A phenylalanine sits on a helix of this Enterobacterales toxin, offering a binder a flat, oily ring to lean against. The site around it takes in a short N-terminal strand and a second helix rich in acidic side chains.

The target: MYKLSGKAVEDFRGIYDYTLGKFGEEQADRYTDSLGIFLDTLSQMPEIGQDYDAIPEVKKIAFRFHTVYYVIRVDDILIARILHQLMEPRRHW

The binder is a nanobody (VHH), and it starts as: QVQLQESGGGLVQPGGSLRLSCAASGLTDLILAMGWFRQAPGKEREFVAMIRLSTGSTDYADSVKGRFTISRDNGKNTVYLQMDSLKPEDTAVYYCAAGLNIRRLKRGVGSNISWGQGTQVTVSS

Residues are numbered sequentially along each chain, not by an antibody scheme. Every structure and every verdict on binding here is computed, not measured.

That phenylalanine is the target's F12. In the starting model, the binder's CDR1 loop lies along the same helix, CDR2 meets target E25 and D29, and CDR3 spans both helices and reaches the strand. Each mutant is built on the best design so far, called the template, and compared with it.

## Arginine in CDR2

What does S54R do to the starting design?

Prediction: The modelled interaction gets stronger. The small serine only grazes target Y16 and L20. Arginine reaches target D17, lies against it and forms a salt bridge, while the binder's T55 settles onto target L20. These gains seem to outweigh bringing a positive charge near target R13. S54R joins the template.

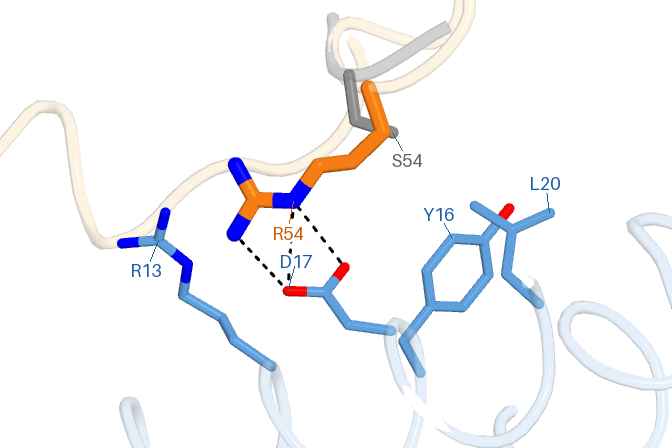
S54R beside target R13, Y16, D17 and L20, with the old side chain gray, the new one orange and target residues blue. Each close-up shows one of several predicted models, with close polar atoms joined by dashes; some don't hold up in repeat predictions, and the text doesn't count them.

## Proline in CDR3

How does the template respond to N101P?

Prediction: It ranks far lower. The asparagine rests on target F12 and hydrogen-bonds to the backbone of target T32. Proline cannot donate a hydrogen bond and restricts the loop's shape. Either could matter, but the mutant has no reliable pose to inspect.

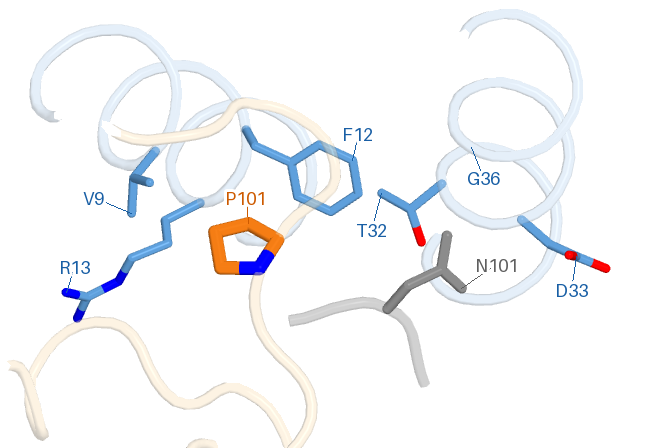
N101P overlaid on the template's pose, near target F12, T32 and D33.

## Proline with company

What if N101P comes as part of L30Y/N101P/R104A?

Prediction: This combination is expected to enhance affinity. In CDR1, tyrosine keeps the leucine's contact with target V9 and extends to the strand, touching target L4 and hydrogen-bonding to its backbone. In CDR3, P101 nestles against target F12, T32 and D33. A104 gives up the arginine's salt bridge to target D40 and hardly meets the target.

Nearby, binder L32 gains contact with target F12, L100 with target L4, and S111 with target Y2, although L100 leaves target R13 and I102 leaves target D29. Proline's effect evidently depends on its surroundings, and no single change can take the credit. All three enter the template.

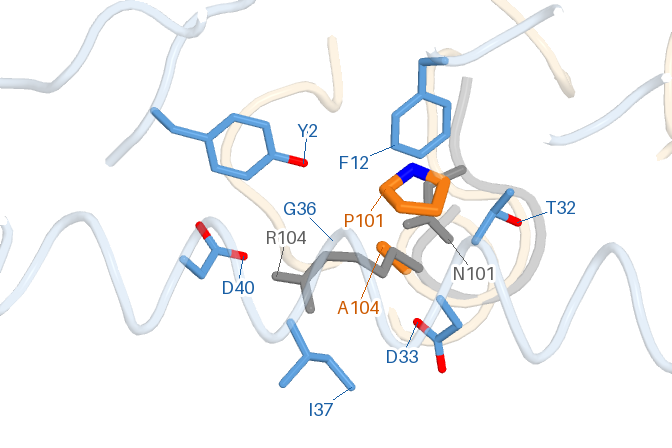
N101P and R104A among target F12, T32, D33 and D40.

## A change in every loop

Where does Y30V/R52Y/I102R land?

Prediction: It is a much poorer predicted binder. Valine lacks the reach of Y30 toward target L4, tyrosine cannot replace the salt bridges from R52 to target E25 and D29, and arginine puts a charge where I102 meets target Y16. With no trustworthy model of the complex, these remain suspects only.

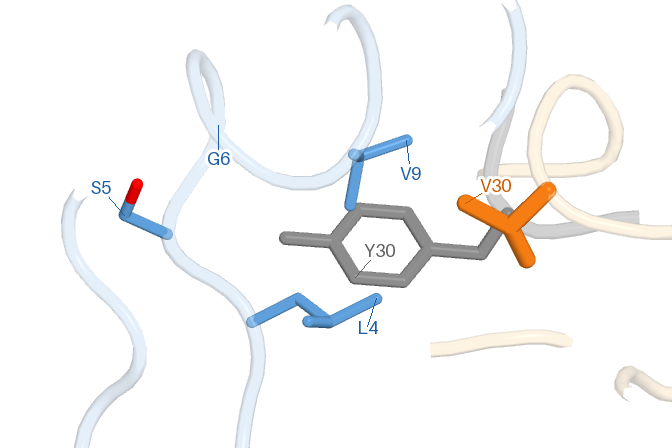
Y30V near target L4, S5, G6 and V9.

## An extra methyl group

Does a change as small as S111T, in CDR3, register?

Prediction: Yes, the modelled interaction gets weaker. Serine fits against target M1 and Y2, hydrogen-bonding to the Y2 backbone and to target D40. Threonine keeps only the M1 contact, and binder Y30 and L100 stop packing against target L4. The added branch may nudge the binder off the strand.

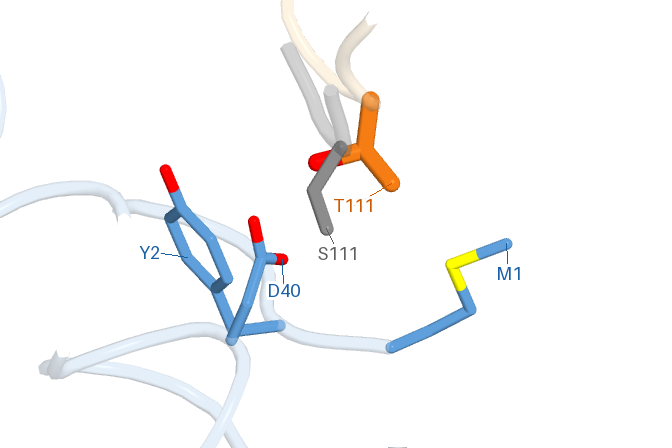
S111T with target M1, Y2 and D40.

## Positions 54, 102 and 103

What comes of R54I/I102Y/R103S?

Prediction: The mutant ranks far below the template. I54 touches target R13 and Y16 but has no salt bridge to D17. Y102 leaves target Y16 and only brushes target D29, while S103 keeps contact with target D33 and loses the bridge to E26. Binder Y30 and L100 also let go of target L4. Removing positive charges from opposite an acidic surface is a plausible cause, though I102Y may contribute too.

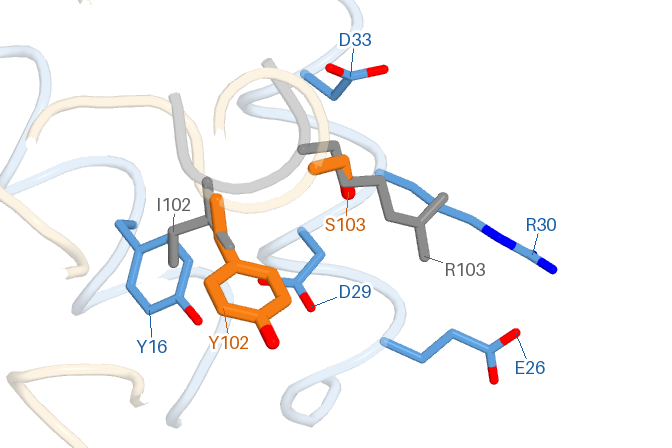
R103S and I102Y facing target Y16, E26, D29, R30 and D33.

## Leucine to valine

Is L100V, in CDR3, an even trade?

Prediction: No, it is expected to reduce affinity sharply. Leucine spans target L4 and F12, linking strand and helix, whereas the shorter valine reaches only F12. The hydrogen bonds from binder D29 to target R13 and from Y30 to target L4 disappear, as does the salt bridge from R103 to target E26. Leucine's length appears to help seat the whole interface.

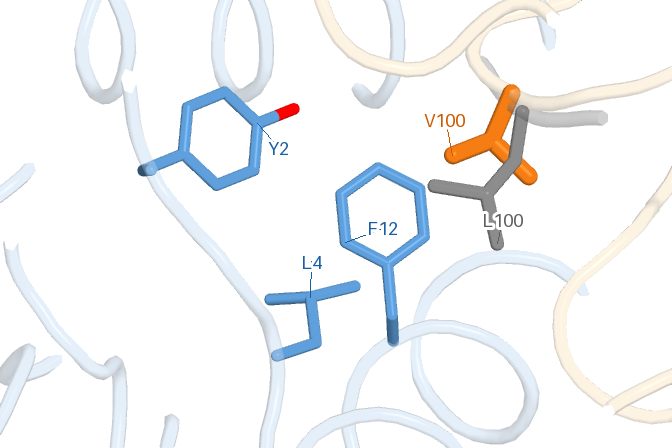
L100V beside target Y2, L4 and F12.

## Histidine in CDR2

What difference does S57H make?

Prediction: The ranking is about the same. Histidine preserves the serine's hydrogen bond to target E25 and adds some packing there, and the backbone of binder I31 gains a hydrogen bond to target R13. The extra contacts bring no clear benefit, so the template keeps serine.

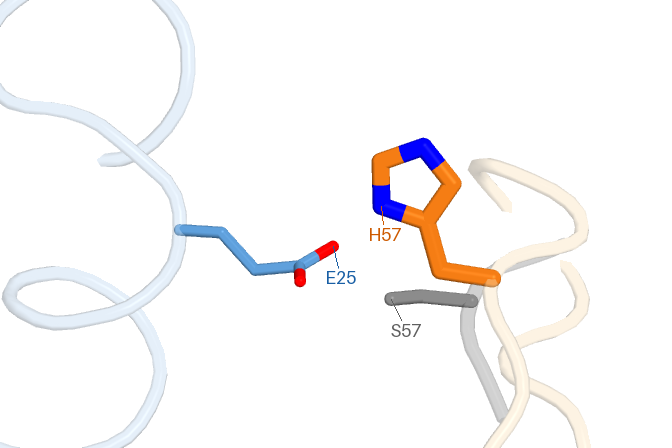
S57H next to target E25.

## Three changes in CDR2

How does R52G/R54I/T55Y fare?

Prediction: The modelled interaction becomes much weaker. In the template, R52 pairs with target E25 and D29, R54 pairs with target D17, and T55 touches target L20 while hydrogen-bonding to E25. The mutant cannot be placed with confidence. Losing the loop's arginines is a likely reason, but the bulky new tyrosine could also play a part.

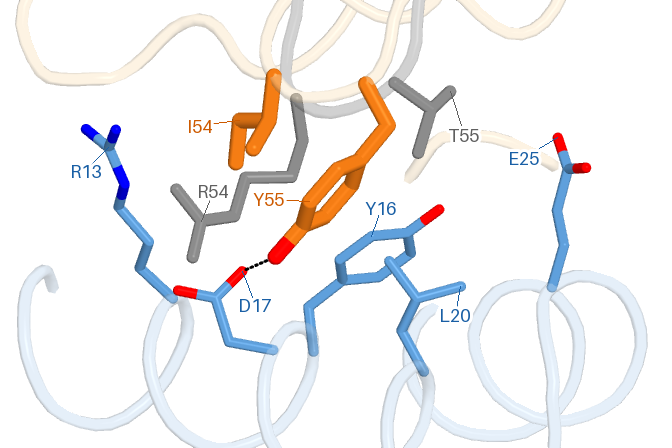
T55Y and R54I near target Y16, D17, L20 and E25.

## Positions 30, 32 and 103

What follows from Y30R/L32A/R103K?

Prediction: A large drop in affinity is expected. R30 still touches target V9 but abandons L4, and A32 loses the leucine's contact with target F12. K103 lies along target D29, R30 and D33 as arginine does, yet forms no salt bridge to E26. The blame cannot be divided, though lysine shows that keeping a charge need not keep its pairing.

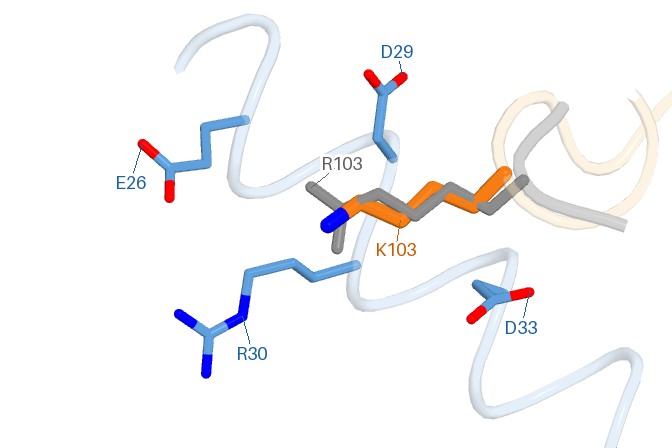
R103K alongside target E26, D29, R30 and D33.

## A ring in CDR1

What happens with L32F?

Prediction: The mutant is a better predicted binder. Leucine touches target F12, and phenylalanine keeps that contact while adding target R13. A broad ring can lie against both an aromatic neighbour and an arginine's long side chain, so it probably fills this space more fully. L32F is carried forward.

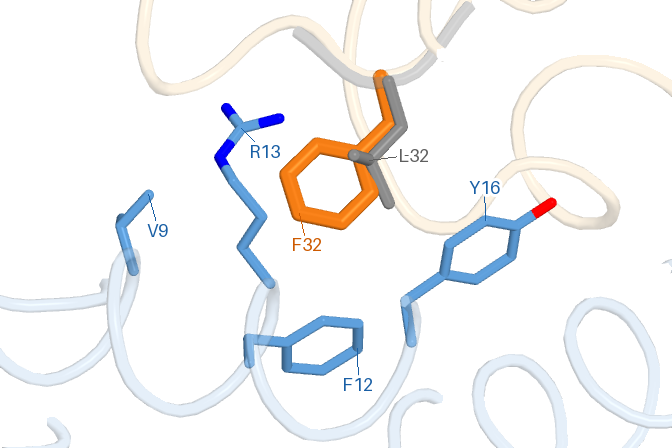
L32F with target V9, F12, R13 and Y16.

## Glutamate at 107

How does reversing a CDR3 charge with R107E play out?

Prediction: It ranks much lower. Arginine forms a salt bridge with target D33, whereas glutamate carries the same charge as that aspartate and finds no lasting partner. The loop's other contacts shift as well: binder I102 trades target Y16 for D29 and D33, and P101 loses target T32. The bridge may help hold CDR3 in position.

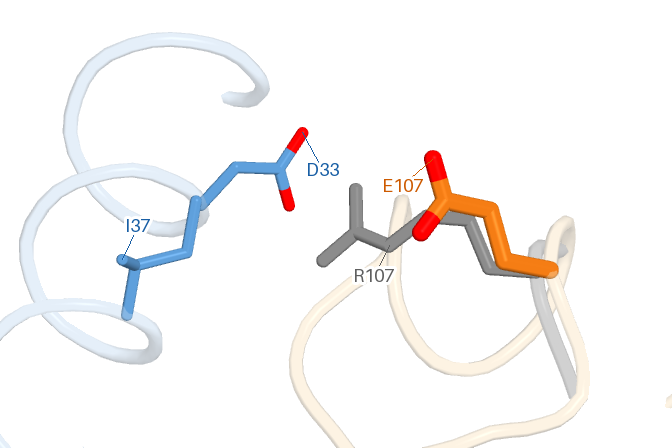
R107E near target D33 and I37.

## Tyrosine at 112

What does N112Y bring to CDR3?

Prediction: A far weaker modelled interaction. Asparagine sits against target Y2 and hydrogen-bonds to its backbone. Tyrosine may be too large to make the same close approach, although the mutant's pose is too uncertain to confirm this.

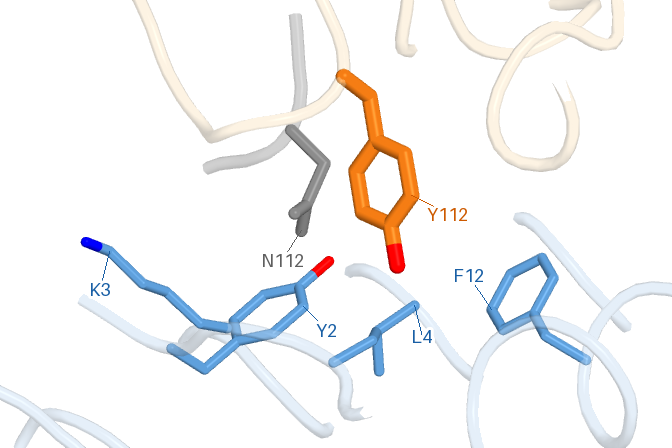
N112Y beside target Y2, K3, L4 and F12.

## A valine and two tyrosines

How does the binder do with D29V/R52Y/S111Y?

Prediction: It falls far down the ranking. Binder D29 hydrogen-bonds to target R13 through its backbone, which valine could in principle still do. The loss of R52's salt bridges and crowding where S111 meets target Y2 and D40 look more suspicious, but no dependable structure emerges to test either idea.

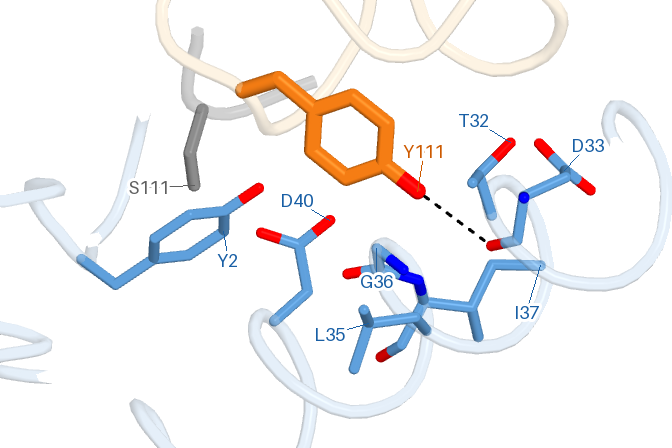
S111Y among target Y2, G36, I37 and D40.

## Aspartate at 100

What is the effect of L100D?

Prediction: It is expected to reduce affinity greatly. Binder L100 lies against the nonpolar side chains of target L4 and F12, where burying a charge should be costly. The model finds no convincing placement. Taken with L100V, this suggests the position needs both hydrophobic character and reach.

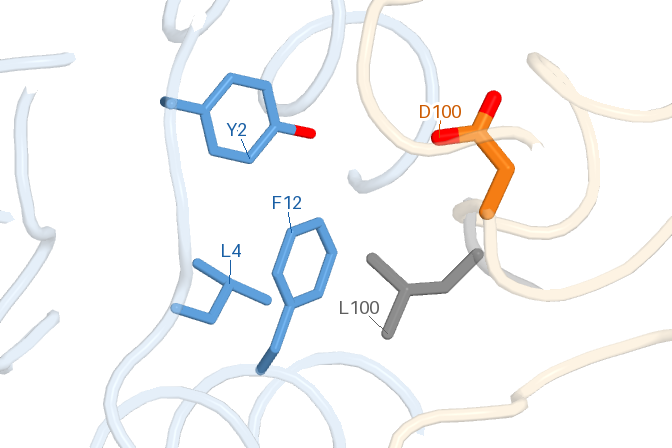
L100D with target Y2, L4 and F12.

## Two tryptophans and a leucine

How does D29W/Y30W/S111L compare with the template?

Prediction: It makes a far poorer predicted binder. The changes add bulk to CDR1 and remove the hydroxyl groups of Y30 and S111, residues that hydrogen-bond to the target's strand. Extra hydrophobic surface may be no substitute for that polar fit, but the pose is unresolved and the changes cannot be separated.

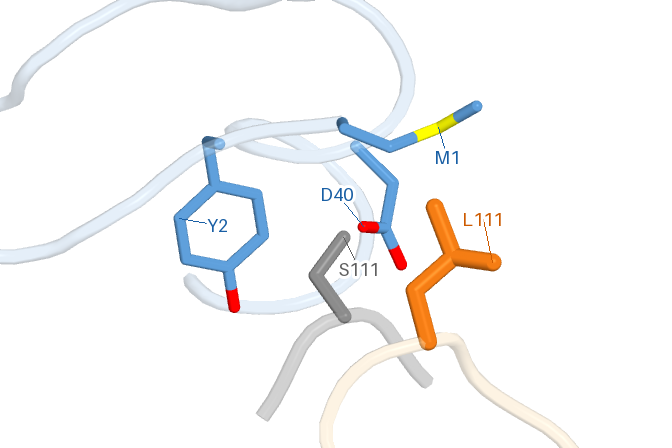
S111L near target M1, Y2 and D40.

## Histidine at 107

Where does R107H rank?

Prediction: Far below the template. Histidine is shorter than arginine and mostly uncharged at neutral pH. It loses the salt bridge to target D33 without making a stable contact of its own, and binder S111 comes away from target Y2. Like R107E, it points to a need for a long, positive side chain here.

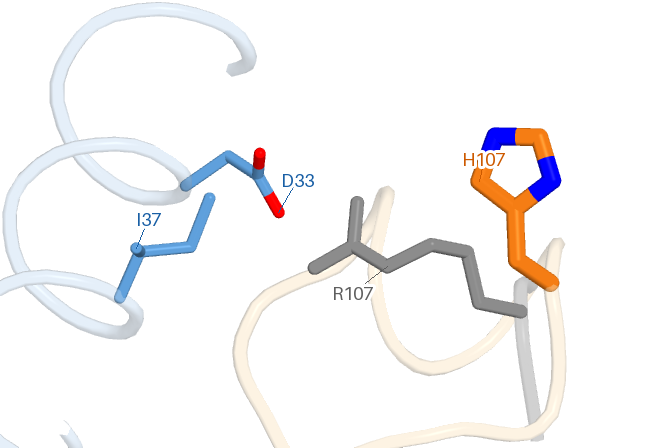
R107H beside target D33 and I37.

## What the target wants

The best design overall is L30Y/L32F/S54R/N101P/R104A, which ranks far above the start and has a confidently predicted interface.

Its sequence: QVQLQESGGGLVQPGGSLRLSCAASGLTDYIFAMGWFRQAPGKEREFVAMIRLRTGSTDYADSVKGRFTISRDNGKNTVYLQMDSLKPEDTAVYYCAAGLPIRALKRGVGSNISWGQGTQVTVSS

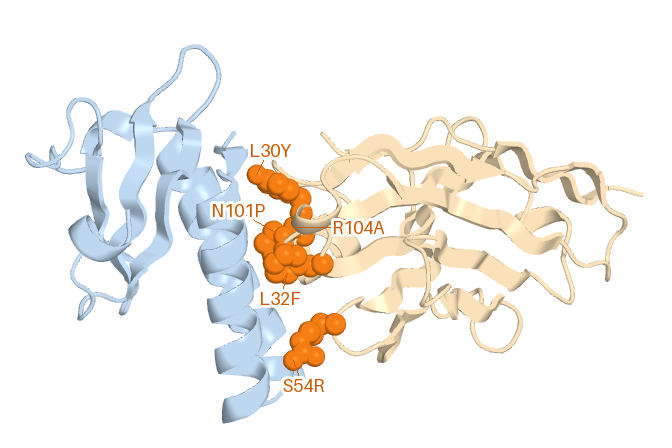
The whole final complex, with the target pale blue, the binder pale orange and side chains that differ from the start as orange spheres.

The predictions favor a hydrophobic centre around target F12, with phenylalanine at binder position 32 and leucine at 100, and I102 nearby on target Y16. Proline at 101 joins that centre, but it is favored only as tested alongside L30Y and R104A. At the target's strand, they favor tyrosine at 30 and the compact, polar S111 and N112, all hydrogen-bonding to the target backbone.

Around the centre, the models favor arginines opposite the target's acids: R52 with E25 and D29, R54 with D17, R103 with E26, and R107 with D33. Single changes support R54 and R107, while the case for R52 and R103 rests on combined mutants. There is some freedom elsewhere, since the best design does without R104 and position 57 accepts serine or histidine.

For predicted affinity, the changes to avoid are shortening or charging L100, enlarging S111 or N112, and stripping positive charge from the positions that pair with those acids.